# Designing a minibinder against a putative anti-sigma factor antagonist

The target was a putative anti-sigma factor antagonist from an unclassified bacterium.

Target sequence: MELMIERDGARVNIKPEEEIHFDNYKEVEAAIVKEIEAGATEVSLDLSNVTTLYSMTLGMFNKIAAAISEKGGRFVLTNINSDIRKVMKATRLDKIITVR

Starting minibinder: GAEALAREYVGKARKESDKSKLKALRKEMAEKFYELIASAPSNEERGRYFEVMGKAEAIILELERKAS

In silico complex, binder last:
Amino acid sequence: MELMIERDGARVNIKPEEEIHFDNYKEVEAAIVKEIEAGATEVSLDLSNVTTLYSMTLGMFNKIAAAISEKGGRFVLTNINSDIRKVMKATRLDKIITVR
Amino acid sequence: GAEALAREYVGKARKESDKSKLKALRKEMAEKFYELIASAPSNEERGRYFEVMGKAEAIILELERKAS
Repeated sequence: MELMIERDGARVNIKPEEEIHFDNYKEVEAAIVKEIEAGATEVSLDLSNVTTLYSMTLGMFNKIAAAISEKGGRFVLTNINSDIRKVMKATRLDKIITVR
Repeated sequence: GAEALAREYVGKARKESDKSKLKALRKEMAEKFYELIASAPSNEERGRYFEVMGKAEAIILELERKAS
């Protein structure tokens, strides 16, 4: 899948150019992990092209949030739709992931 | 708990051939899992709940793909 990546010091913004599905979410995970390992302290995932989050994607978010938090950083979601916002609240993932 | 919930919905889904009903089962299962996840006692248990849910979801999505 295509990902737009912008880096500004220790802050990284990643934007998937298509929906995140069960067959491609690991590519998004790998990109985020690479930035965390390279020293990113804030990773923002721009979800403007994503309408639905499947459970494996939510599980990946949970793992990412824990991993970056252990390094004192934070995981951020931007441009989420109302359905995704409801899921983040229902799962309480909004307590460990910053939603802008 | 989580494994029993997954077995229940996968079992129902394997008996269903209608795509719309399969989608409804998957969404109903997801809502019940969100309640478990919201009350998970730790990040580790929350991760385990997402893993169990994800495996069940993948099975039902494949059944949806094959359904007419």

Every structure and outcome described here was computed, and none was measured in a laboratory.

## Round 1: Phe50 to Leu

Swapping Phe50 to Leu, in the binder's third helix, was predicted to be neutral, and the starting design remained the running best. The phenyl ring had rested against the target's Leu58, Gly59, Asn62, Thr91 and Leu93. Leucine kept Leu58, Gly59 and Asn62 but fell short of the others, suggesting that a smaller hydrophobic group could do the essential work.

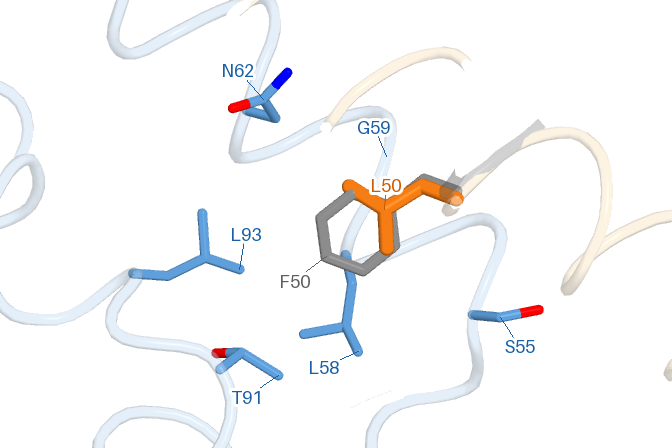
Phe50 to Leu, with the old side chain in gray, the new one in orange and target residues, including Leu58, Gly59 and Asn62, in blue. Throughout, dashed lines are the polar contacts of just the one model drawn; a bond that most other predictions lack is treated as absent in the text.

## Round 2: Glu57 to Asp

Changing Glu57 to Asp, further along that helix, left the ranking about level and was not kept. Glutamate had touched the target's Tyr54 and hydrogen-bonded to both the backbone and side chain of its Ser55. The shorter aspartate lost Tyr54 and the backbone bond, but still offered a carboxylate to the serine hydroxyl, which may have been enough.

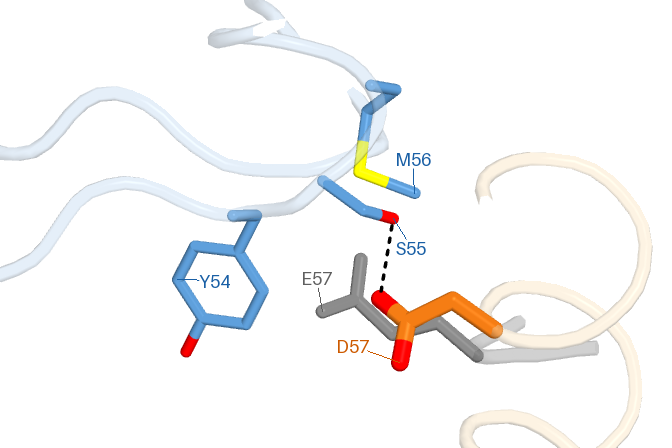
Glu57 to Asp beside target Tyr54, Ser55 and Met56.

## Round 3: Glu57 to Lys and Leu61 to Val

With Glu57 swapped to Lys and Leu61 to Val, the modelled interface deteriorated sharply. Lysine, whose charged amine cannot accept hydrogen bonds, only grazed the target's Ser55. Valine lost the hold that leucine had on the target's aromatic Phe22 and Tyr54. Either loss could have driven the decline.

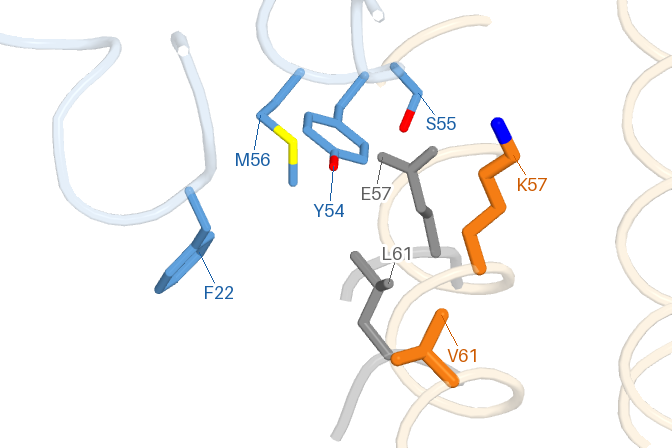
Glu57 to Lys and Leu61 to Val near target Phe22, Tyr54 and Ser55.

## Round 4: Ile37 to Leu and Phe50 to Leu

Pairing Ile37 to Leu, in the second helix, with Phe50 to Leu ranked far lower. Leu37 still met the target's Thr91, and Leu50 retained most of the ring's partners. However, the binder's Arg46 left target Asn62 for the backbone of Thr91, and its Ala38 lost target Arg92. Since Leu50 alone had been neutral, the likely cause was Leu37 or the combination.

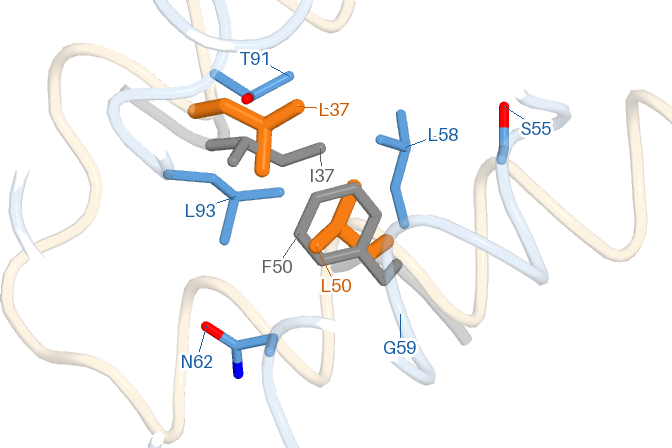
Ile37 to Leu and Phe50 to Leu, with target residues including Leu58, Asn62 and Thr91.

## Round 5: Tyr34 to Ile and Glu57 to Leu

A design carrying Tyr34 to Ile and Glu57 to Leu came out far behind in the prediction. Tyrosine, on the second helix, had covered the target's Val87, Ala90 and Thr91, whereas isoleucine reached only Ala90. The nonpolar Leu57 could not hydrogen-bond through its side chain and scarcely met target Ser55. Both sites lost contacts, so neither swap could be singled out.

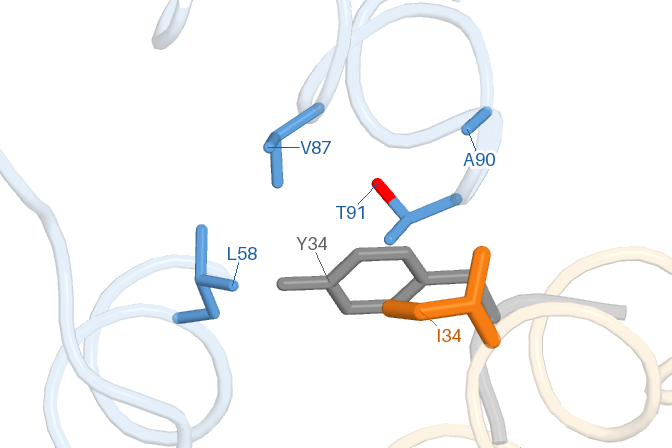
Tyr34 to Ile opposite target Val87, Ala90 and Thr91.

## Round 6: Ile37 to Phe

On its own, Ile37 to Phe underperformed in silico. Position 37 stayed against the target's Thr91 and gained a backbone hydrogen bond to its Arg92. Meanwhile, the binder's Ala38 traded packing for a backbone bond with Arg92, and its Gly54 lost a bond to target Ser55. The ring may have shifted the binder, although this mix of gains and losses offered no clear explanation.

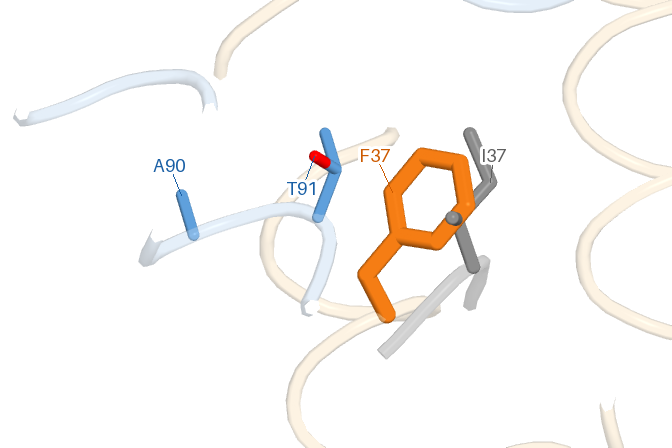
Ile37 to Phe next to target Ala90 and Thr91.

## Round 7: Phe50 to Trp and Leu61 to Pro

Together, Phe50 to Trp and Leu61 to Pro were predicted to be strongly deleterious. Tryptophan kept all of phenylalanine's partners and added the target's Ser55. Proline lost target Tyr54 and only brushed Phe22, while the binder's Arg46 parted from target Asn62. Proline tends to disrupt helices and was a plausible culprit, but the bulkier indole could also have contributed.

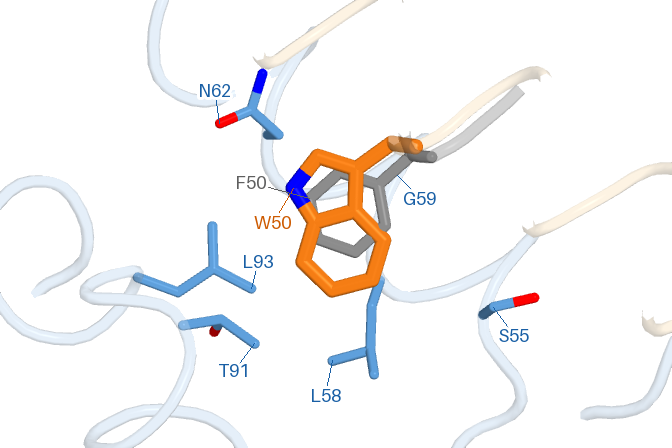
Phe50 to Trp among target Ser55, Leu58, Gly59, Asn62, Thr91 and Leu93.

## Round 8: Tyr34 to Phe and Arg46 to Glu

The swaps Tyr34 to Phe and Arg46 to Glu ranked much lower as a pair. Phe34 remained well engaged, exchanging the target's Ala90 for Leu58 while keeping Val87 and Thr91. Glu46, in the third helix, lost arginine's hydrogen bond to target Asn62 and made only glancing contacts. The charge reversal looked the likelier cause, though it was not tested alone.

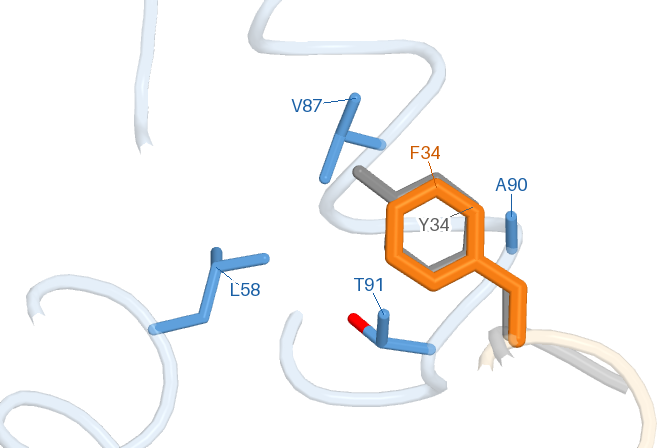
Tyr34 to Phe facing target Leu58, Val87, Ala90 and Thr91.

## Round 9: Arg26 to Leu and Tyr34 to Asn

The modelled interface deteriorated when Arg26 was swapped to Leu and Tyr34 to Asn. Arg26, in the second helix, had only skimmed the target's Tyr54, and leucine made no lasting contact. Asn34 kept target Ala90 and Thr91 but lost Val87. A small polar amide probably covered this largely hydrophobic patch less well than a ring, although Leu26 may have shared the blame.

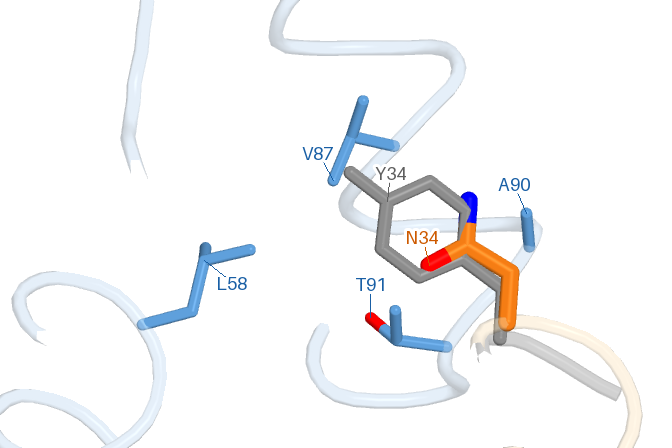
Tyr34 to Asn near target Val87, Ala90 and Thr91.

## Round 10: Ala58 to Arg

Swapping Ala58 to Arg, in the third helix, outperformed the starting design in silico and gave a new running best. Alanine had made no consistent contact, whereas arginine reached Phe22 in a target loop. Its long chain and flat guanidinium group suit aromatic surfaces, which may explain the gain. The binder's Phe50 also acquired a backbone hydrogen bond to target Ser55, while Glu57 lost its bond to that serine's side chain.

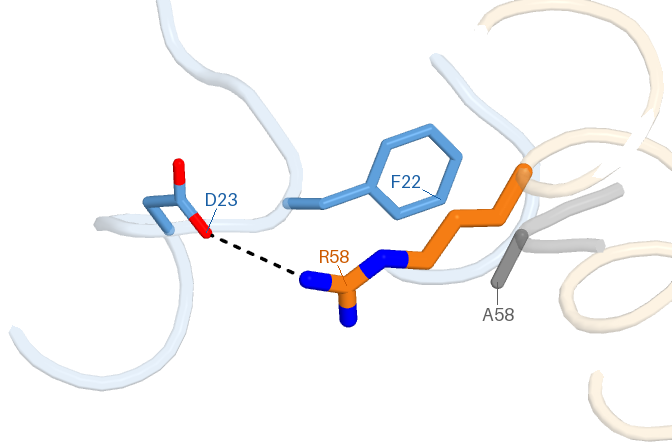
Ala58 to Arg beside target Phe22 and Asp23.

## Round 11: Glu57 to Arg

Made on the Arg58 design, Glu57 to Arg was predicted to be severely deleterious. Arginine still lay against the target's Tyr54 but lost Ser55, including the bond to its backbone. The binder's Leu61 also slipped off Tyr54. Alongside the tolerated aspartate, this single swap suggested that position 57 needed a hydrogen-bond acceptor for Ser55.

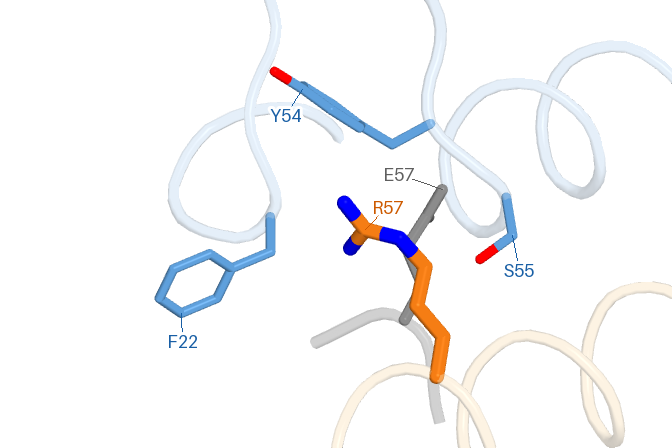
Glu57 to Arg near target Phe22, Tyr54 and Ser55.

## Round 12: Phe50 to Gly and Leu61 to Phe

Combining Phe50 to Gly with Leu61 to Phe put the design far behind in the prediction. Glycine gave up the ring's extensive packing, and the binder's Met53 and Gly54 lost their contacts with target Ser55. Phe61 kept target Phe22 but exchanged Tyr54 for His21. An empty space and a more flexible helix at position 50 could account for the result, though Phe61 was not cleared.

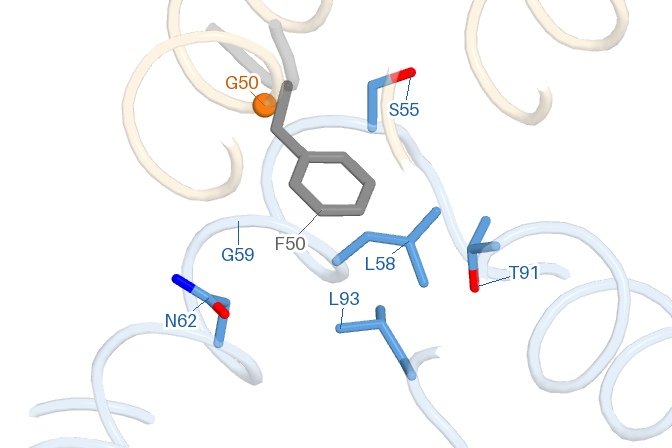
Phe50 to Gly opposite target Ser55, Leu58, Gly59 and Asn62.

## Round 13: Phe50 to Leu

Repeated with Arg58 present, Phe50 to Leu made little difference to the ranking and was not adopted. Leucine again held the target's Leu58, Gly59 and Asn62 while relinquishing Thr91 and Leu93. The backbone bond from position 50 to target Ser55 disappeared, but Glu57 regained its bond to the serine's side chain, perhaps compensating.

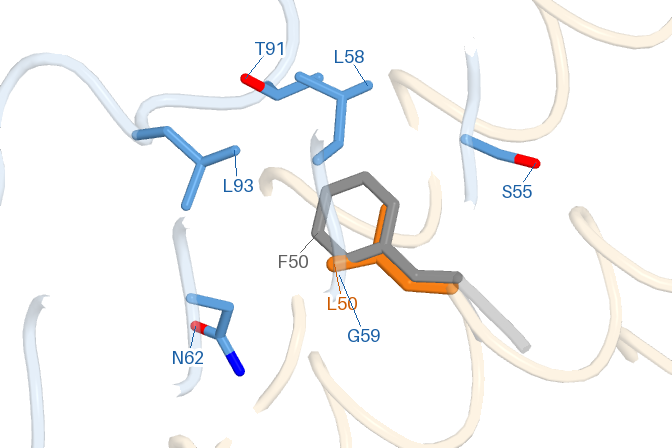
Phe50 to Leu with target Leu58, Gly59, Asn62, Thr91 and Leu93.

## Round 14: Ala38 to Met and Glu57 to Val

After the swaps Ala38 to Met and Glu57 to Val, the design underperformed badly in silico. The binder adopted a different pose, with Val57 against the target's Ala90 and Thr91 instead of Tyr54 and Ser55. Met38, in the second helix, lost alanine's contact with target Arg92 and found no stable replacement. Either added bulk at 38 or the missing carboxylate could have dislodged the binder.

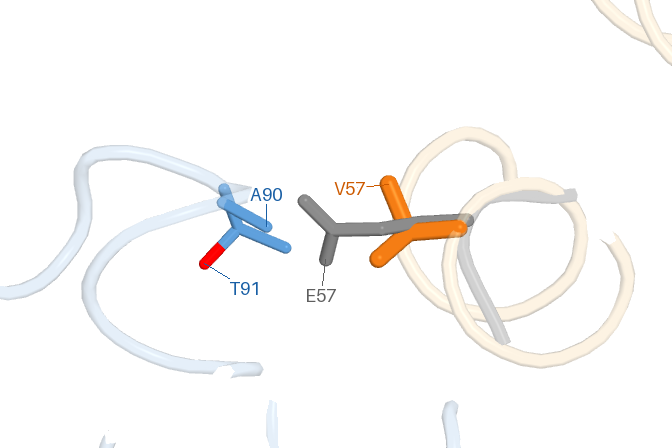
Glu57 to Val near target Ala90 and Thr91, with the old binder superposed on the new pose.

## Round 15: Asn43 to Ser and Gly54 to Ser

With Asn43 to Ser and Gly54 to Ser, both in the third helix, the modelled interface improved, and this design became the running best. Ser43 kept a backbone hydrogen bond to the target's Asn62 but lost asparagine's side-chain bond. Ser54 preserved glycine's backbone bond to target Ser55 and added packing against Ser55 and Met56. The binder's Glu57 also recovered its bond to the Ser55 side chain. A snugger fit at position 54 was a plausible explanation, but neither swap was tested separately.

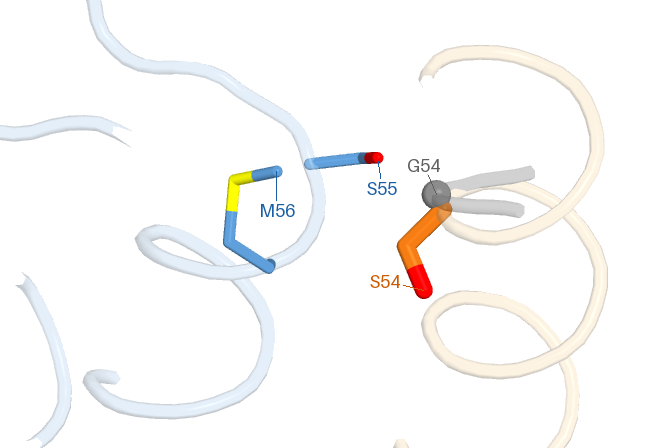
Gly54 to Ser against target Ser55 and Met56.

## Round 16: Pro41 to Arg and Phe50 to Leu

Adding Pro41 to Arg and Phe50 to Leu was predicted to be neutral, so neither was carried forward. Position 41, in a binder loop, made no persistent target contact with either side chain. Leu50 kept the target's Leu58, Gly59 and Asn62 and lost Leu93, which the binder's Arg46 now touched.

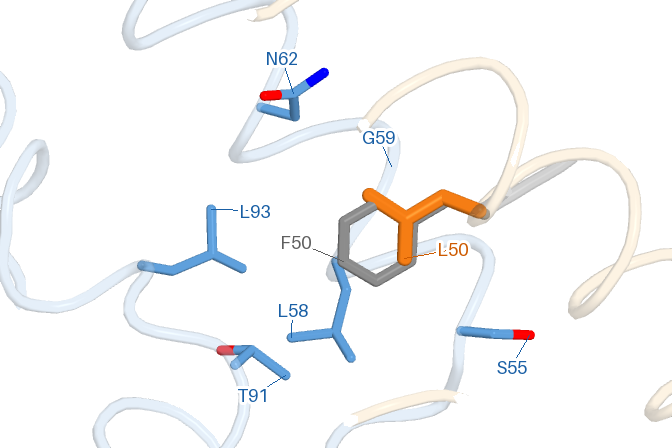
Phe50 to Leu among target residues including Leu58, Gly59, Asn62 and Leu93.

## The final design

The overall best came from round 15 and carried Asn43 to Ser, Gly54 to Ser and Ala58 to Arg. It ranked far higher than the starting design, and its interface was predicted with confidence.

Final sequence: GAEALAREYVGKARKESDKSKLKALRKEMAEKFYELIASAPSSEERGRYFEVMSKAERIILELERKAS

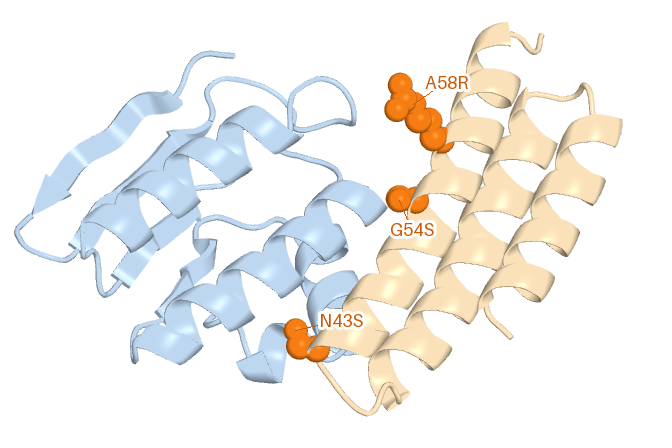
The final complex, with the target in pale blue, the binder in pale orange and side chains that differ from the start as orange spheres.

## What this target wants from a binder

Along the binder's third helix, the predictions favored an acidic residue at 57, Glu or Asp, to accept hydrogen bonds from target Ser55. They favored a substantial hydrophobic side chain at 50, Phe or Leu, against target Leu58, Gly59 and Asn62, and arginine at 58 to reach target Phe22. Serines at 43 and 54 were favored as a pair, near target Asn62 and Ser55 respectively.

On the second helix, Ile37 suited target Thr91 better than phenylalanine, and probably better than leucine. The predictions also supported keeping Tyr34 over the target's Val87 patch, Ala38 beside its Arg92, Arg46 at its Asn62 and Leu61 against its Tyr54, although these positions were changed only in paired swaps.

The clearest things to avoid were arginine at 57 and phenylalanine at 37. Designs with lysine or a nonpolar residue at 57, glycine at 50, proline at 61 or glutamate at 46 also ranked far lower, always in company with another swap.